A tryptophan on a helix of the target, Protein Smg homolog from Pseudomonadota, was the most distinctive residue of the site, a largely hydrophobic surface edged with acidic side chains. A 63-residue minibinder was modelled against it. Nothing here was measured: the structures and the effects of all mutations were computed.

Target sequence: MKQHMMDVLVYVFENYMTEQYNLKKSGHRQLIINGLQQIGFHPGLIEEALLWLQQVSRTSDDLIQQSASGLRYYSQKEQQILGYEGIEFIDYLMAQHILDNHSRELLIDGLLYLKADNIEVDDLQWLALIILFSQPDQEQAFVDLERLLFDPTEIREH

Starting binder: NKEILRSIWRYLRGQLREAYREFLRLVSSSSPKTYDKYRVEFLAVMLKLFRKFFKARRELRNQ

The two are predicted to dock like this:
């Protein structure tokens, strides 16, 4: 019995992400928790999964976003988890205007909250796609990232 | 183990791209109300593929 928070997330998206459920409403959240417990998910794992989803689903309206003042400084903890390659990737996406300050912070928070000890750039790519697609105002950013990651550039420019 | 992970990553990335193109086909011929249905379905696919990759890497590391 090897449960992971991603198993909970997949179940939530398959069964509770309908127009009748909204994770931001407290009554709906408790109904989802109760249903997940009835299925047999461990309560601690449920809490981790729903908190992660809440963190990566926040919109600009849910955050007090500070004005960009220049370079982002990464903490020692962030540097340890992201590494040189992760920071370089994030900075590249910022320079390409694929990430903005809001989506960058969601990505970093989402990675930190995963509590995974083996985060690599490939995981960053997956999370960035998921976060951008889940943001209602980031459709063009998702398209741009998808093209960057999946389309070889050899055909793109003539 | 790195070559195995790279092969798995390429395969799953290809699956993601096919699912995204299917999502685009579905939404291009659909009403606004069905858009959210297909959007949630594609998000679930993205999470399933990420889960597969994450678990595969964990298992290879623990080997």
């Amino acid at each position: 019995m090897k449960q992971h928070m991603m198993d909970v997330l997949v179940y939530v998206f398959e069964n509770y992400m309908t127009e009748q459920y909204n994770l931001k409403k407290s009554g709906h959240r408790q109904l989802i928790i109760n249903g997940l417990q009835q299925i047999g998910f461990h309560p601690g794992l449920i809490e981790e999964a729903l908190l992660w989803l809440q963190q990566v689903s926040r919109t600009s309206d849910d955050l007090i976003q500070q004005s960009a003042s220049g370079l982002r400084y990464y903490s020692q903890k962030e540097q340890q988890i992201l590494g040189y390659e992760g920071i370089e990737f994030i900075d590249y996406l910022m320079a390409q205007h694929i990430l903005d300050n809001h989506s960058r912070e969601l990505l970093i928070d989402g990675l930190l909250y995963l509590k995974a000890d083996n985060i690599e750039v490939d995981d960053l790519q997956w999370l960035a796609l998921i976060i951008l697609f889940s943001q209602p105002d980031q459709e063009q950013a998702f398209v741009d990232l998808e093209r960057l990651l999946f389309d070889p550039t050899e055909i793109r420019e003539h | 183990n790195k070559e195995i992970l790279r092969s798995i990553w390429r395969y799953l990335r290809g699956q993601l791209r096919e699912a995204y193109r299917e999502f685009l086909r579905l939404v291009s011929s659909s009403s606004p109300k069905t858009y959210d249905k297909y959007r949630v379905e594609f998000l679930a696919v993205m999470l399933k593929l990420f889960r597969k990759f994450f678990k595969a890497r964990r298992e290879l590391r623990n080997q």

Initially, binder Trp9, Leu12 and Leu16 in the first helix and Leu49 and Phe50 in the second surrounded that tryptophan, Trp126. The second helix also lay across target Phe13, Ile130 and Phe133. Each variant was built on the best design so far, the incumbent, and compared with it. All mutations were in the binder.

K48R ranked level with the starting design and was not kept. Lys48, in the second helix, had rested against target Val10 and formed a salt bridge with Glu14. Arginine preserved the bridge without the Val10 contact, suggesting that either positive side chain could serve.

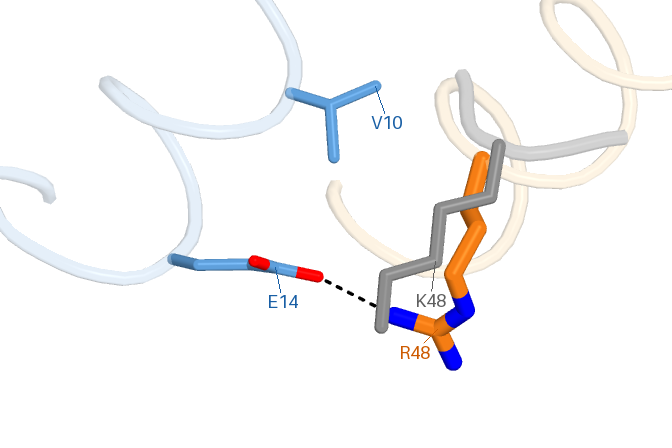
K48R beside target Val10 and Glu14, with the old side chain in gray, the new one in orange and target residues in blue. In every panel, a dashed line is a polar contact in that particular model; the discussion ignores those that don't recur across predictions.

L43A ranked far worse. Leu43, in the second helix, had nestled among target Phe13, Phe133 and Ser134, and with alanine no reliable binding arrangement emerged. A methyl group was probably too small to fill the space between the aromatic rings.

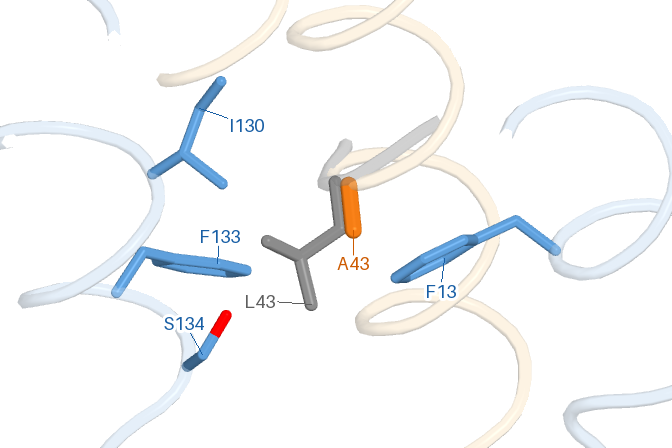
L43A with target Phe13, Ile130, Phe133 and Ser134.

A44F+R57Q also scored far below the incumbent, and its position on the target was uncertain. Binder Ala44 had touched target Phe13, while Arg57, farther along the same helix, had paired with Asp123. Crowding by the new ring and loss of the positive charge were both plausible causes, and this variant could not separate them.

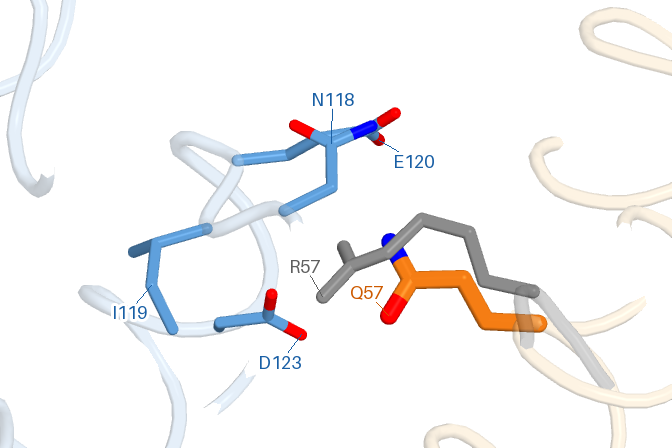
R57Q near target Asn118, Glu120 and Asp123.

R39N+A44W was predicted to impair binding severely. Binder Arg39, early in the second helix, had lain against target Phe133 and hydrogen-bonded to its backbone. Asparagine may have been too short to do this, or tryptophan too large for the place of Ala44, but the complex was too poorly defined to tell.

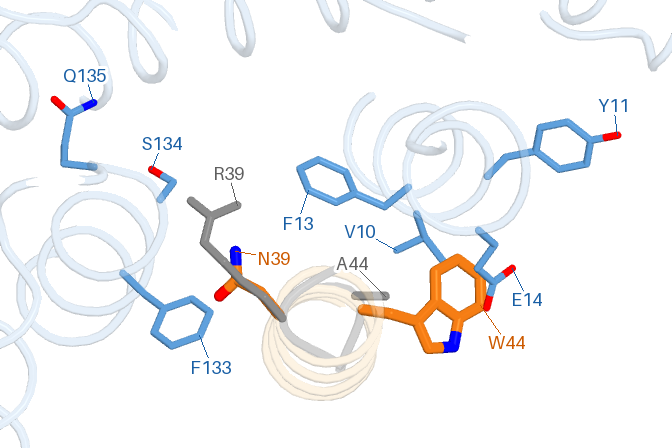
R39N+A44W laid onto the earlier design's pose, with target Phe13, Glu14, Phe133 and Ser134.

R51Q+R61E left computed binding essentially unchanged. Gln51 retained the arginine's contacts with target Met6, Asp7 and Val10, replacing the salt bridge to Asp7 with a hydrogen bond. Near the binder's C terminus, Glu61 hydrogen-bonded to target Asn118, which Arg61 had merely touched, but brought a like charge close to Glu120. Gains and losses may have cancelled, and the starting design remained the incumbent.

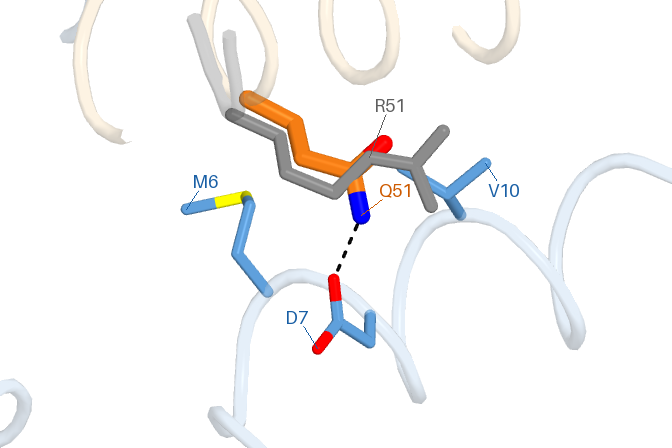
R51Q with target Met6, Asp7 and Val10.

With F50Y, the modelled interaction got stronger, and the variant became the incumbent. Binder Phe50 had sat among target Met6, Leu114, Asp123, Trp126 and Ile130. Tyrosine kept most of this packing, touched Leu127 instead of Leu114, and hydrogen-bonded to Asp123. Binder Arg57 also gained a salt bridge with target Glu120. A hydrophobic pocket with a carboxylate at its edge appeared to suit an aromatic ring tipped with a hydroxyl.

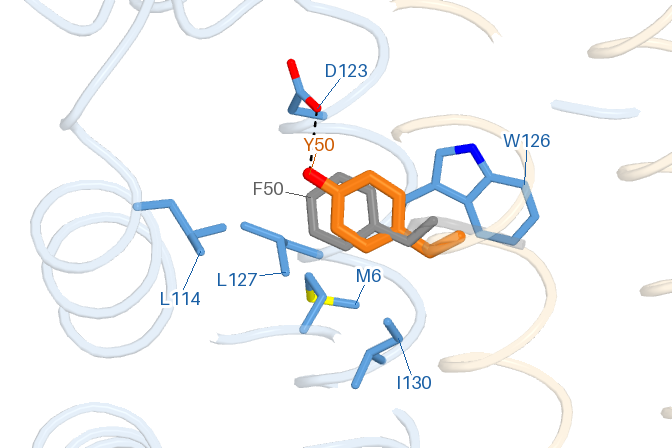
F50Y among target Met6, Leu114, Asp123, Trp126, Leu127 and Ile130.

Y20R+A44R ranked far worse than the new incumbent and yielded no dependable model of the complex. Tyr20, in the binder's first helix, had leaned on target Phe142, and Ala44 on Phe13. Both mutations put long, charged side chains beside aromatic surfaces, so either could have been responsible.

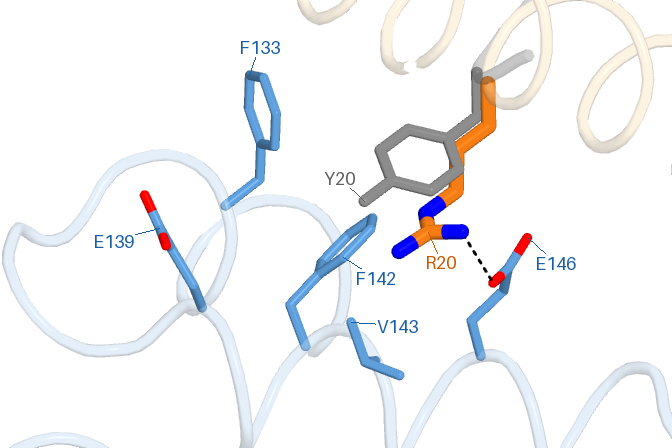
Y20R near target Phe133, Glu139, Phe142 and Glu146.

Computed binding went up with R39K+V40Y, and both mutations were carried forward. Lys39 stayed against target Phe133 and extended to Ser134, hydrogen-bonding to its backbone. Binder Val40 had touched only target Met17, whereas the larger Tyr40 also reached Phe13. Elsewhere, binder Tyr20 gained contact with target Phe133, and Lys55 lost its salt bridge to Asp7. Broader coverage of the aromatic patch was a reasonable explanation, although neither mutation was tested alone.

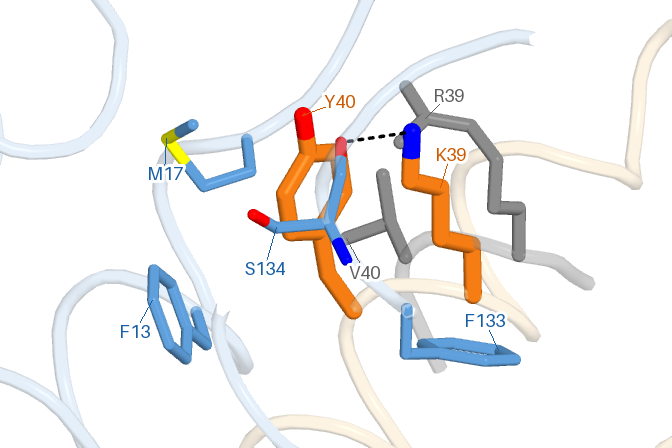
R39K+V40Y with target Phe13, Met17, Phe133 and Ser134.

A44R on its own scored far below the incumbent. Binder Ala44 had by then been lying against target Glu14. Arginine touched both Phe13 and Glu14 but formed no salt bridge, while binder Tyr40 lost its contact with Phe13 and Tyr20 its contact with Phe133. The long side chain seemed to disturb its neighbours' packing. A need for a small residue here would also fit the earlier paired variants with phenylalanine, tryptophan or arginine at this position.

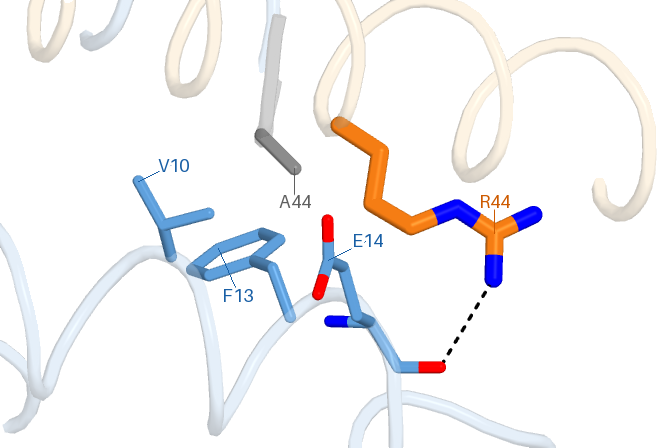
A44R beside target Val10, Phe13 and Glu14.

For L43F+R51K, computed binding went down sharply, and the binder could not be placed with confidence. Leu43 had fitted among target Phe13, Ile130, Phe133 and Ser134, where a rigid ring may have been too bulky. Arg51 had touched target His4 and Met6 and paired with Asp7. Lysine preserved that charge, which cast more suspicion on the phenylalanine without proving it responsible.

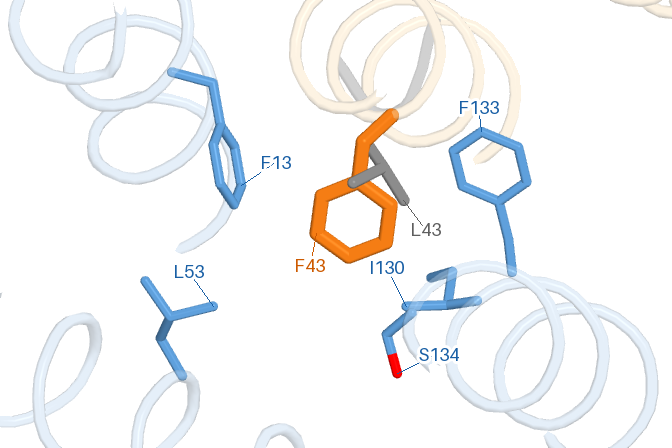
L43F with target Phe13, Ile130, Phe133 and Ser134.

W9Y+L43I was predicted to improve binding and became the incumbent. In the binder's first helix, Trp9 had come to rest on target Leu149; Tyr9 instead lay against Trp126 and hydrogen-bonded to Gln125. Ile43 kept leucine's contacts with Phe13, Phe133 and Ser134, though not Ile130. Binder Tyr50 also picked up target Leu114, and Phe54 picked up His4 and Ala116. The new hydrogen bond and an aliphatic side chain of unchanged size were consistent with the gain, but their contributions were not isolated.

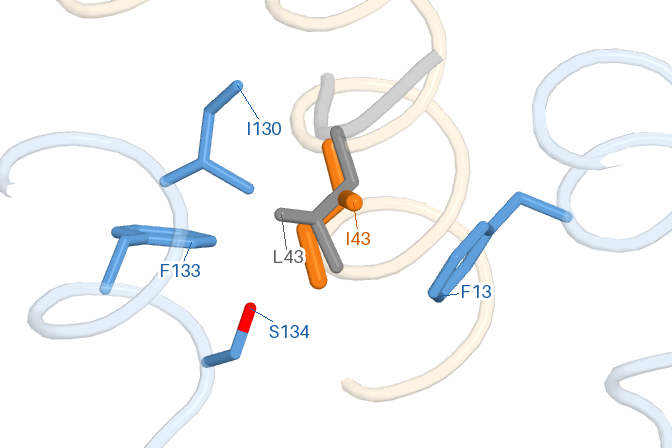
L43I with target Phe13, Ile130, Phe133 and Ser134.

L47I+R51I ranked worse. Binder Leu47 had contacted target Leu9, Phe13 and Ile130, and isoleucine no longer reached Leu9. Ile51 lay against target Met6, Leu9 and Val10 but gave up the arginine's salt bridge with Asp7 and its hydrogen bond to the Lys2 backbone. Binder Tyr40 also came away from Phe13 and Met17. Since glutamine had been tolerated at position 51 in an earlier pair, lost polar bonding or shifted packing seemed a likelier cause than lost charge alone.

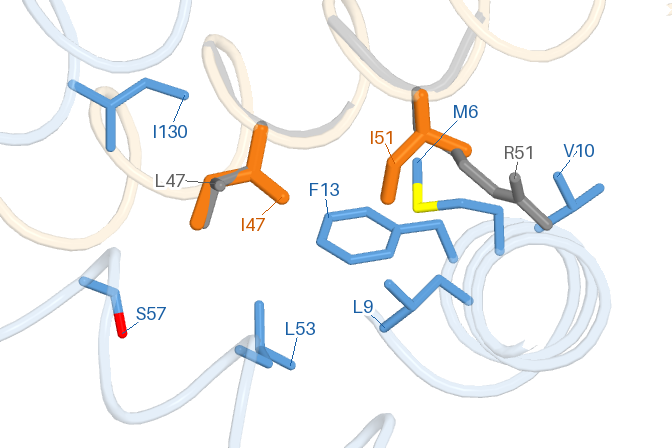
L47I+R51I, with the old binder laid onto the new pose, near target Met6, Leu9, Val10, Phe13 and Ile130.

The modelled interaction got much weaker with K39L+F53M, which produced no trustworthy arrangement of the chains. Binder Lys39 had run along target Phe133 and Ser134, and Phe53 had rested on Asp122 and Trp126. Leucine lacked lysine's reach and polar tip, and methionine removed an aromatic neighbour of the tryptophan. Either loss might have mattered.

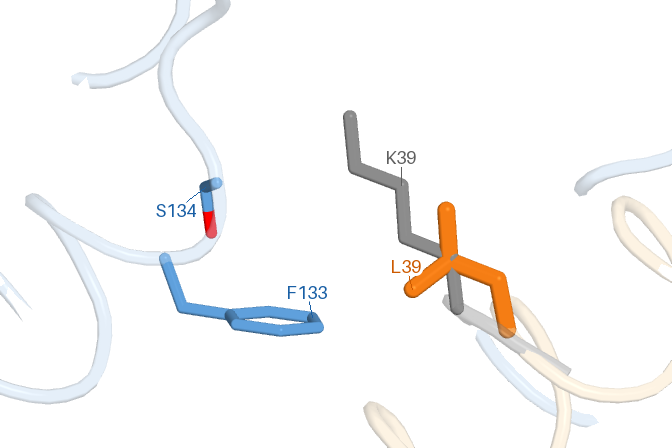
K39L laid onto the earlier design's pose, beside target Phe133 and Ser134.

R57Y was predicted to impair binding greatly and left the binder's placement unresolved. Arg57 had lain against target Glu120 and formed a salt bridge with Asp123. As a single mutation, this pointed to a need for a long, positive side chain at the acidic patch. It also suggested that R57Q could have contributed to the earlier result with A44F.

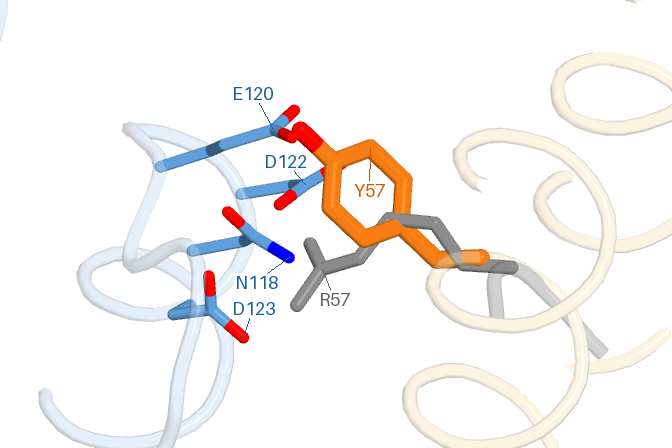
R57Y laid onto the earlier design's pose, with target Asn118, Glu120, Asp122 and Asp123.

R13M+F54L scored about the same as the incumbent and was not adopted. In the binder's first helix, Arg13 had lain across target Trp126, Leu149 and Phe150, whereas methionine contacted Trp126 and Leu129. Phe54, in the second helix, had covered target His4, Met6 and Ala116, but leucine only grazed Met6 and Asp123. The contacts did not explain why this thinner packing carried no clear predicted cost.

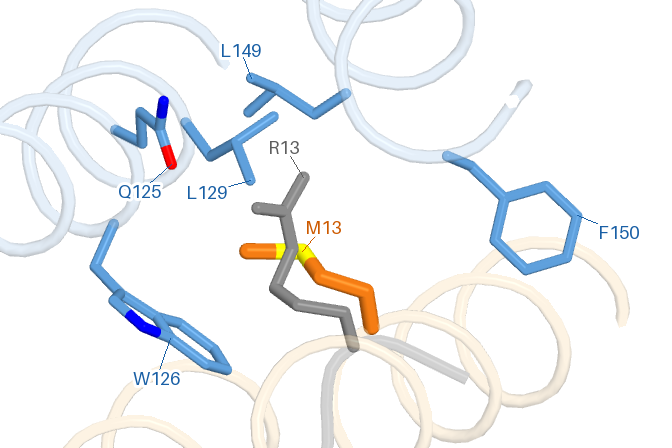
R13M near target Trp126, Leu129, Leu149 and Phe150.

V45I made no appreciable difference to the ranking and was not retained. Although position 45 belonged to the binder's second helix, neither valine nor isoleucine made a persistent contact with the target, so the extra carbon presumably had nothing to engage.

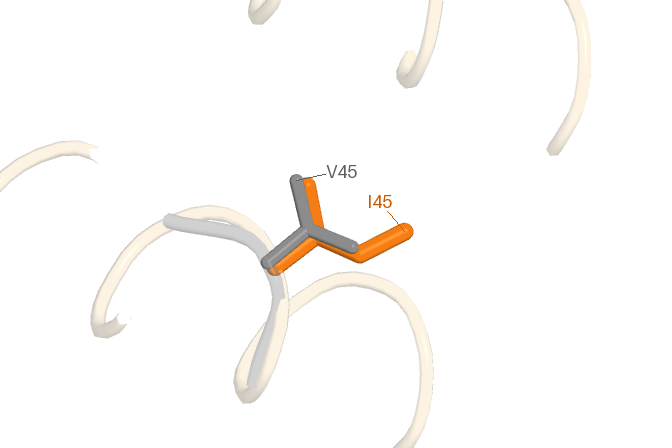
V45I, with no target residue close enough to be drawn.

The best design overall carried W9Y+R39K+V40Y+L43I+F50Y. It ranked far better than the starting design, and its interface was predicted with confidence.

Final binder: NKEILRSIYRYLRGQLREAYREFLRLVSSSSPKTYDKYKYEFIAVMLKLYRKFFKARRELRNQ

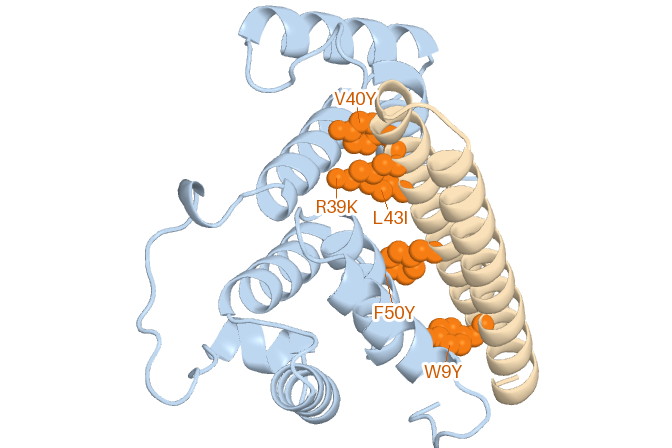
The whole final complex, with the target in pale blue, the binder in pale orange and the side chains that differ from the start as orange spheres.

The predictions favored a binder that covered two aromatic regions of the target. Around Trp126, binder Leu12, Leu16, Leu49 and Phe53 supplied hydrophobic packing, while Tyr50 and Tyr9 combined ring contacts with hydrogen bonds to Asp123 and Gln125, respectively. Across target Phe13, Ile130, Phe133 and Phe142, the preferred surface had leucine or isoleucine at binder position 43, supported by Tyr20, Phe42, Met46 and Leu47. Lysine at 39 and tyrosine at 40 were favored as a pair.

At the acidic edges, the models favored keeping binder Arg57 beside target Glu120 and Asp123, a positive residue at 48 for Glu14, and a polar partner at 51 for Asp7. They argued most directly against shrinking position 43 to alanine, replacing Ala44 with arginine and replacing Arg57 with tyrosine. Aromatic residues at 43 or 44, asparagine or leucine at 39, and isoleucines at 47 and 51 were also disfavored, though only on the evidence of paired mutations.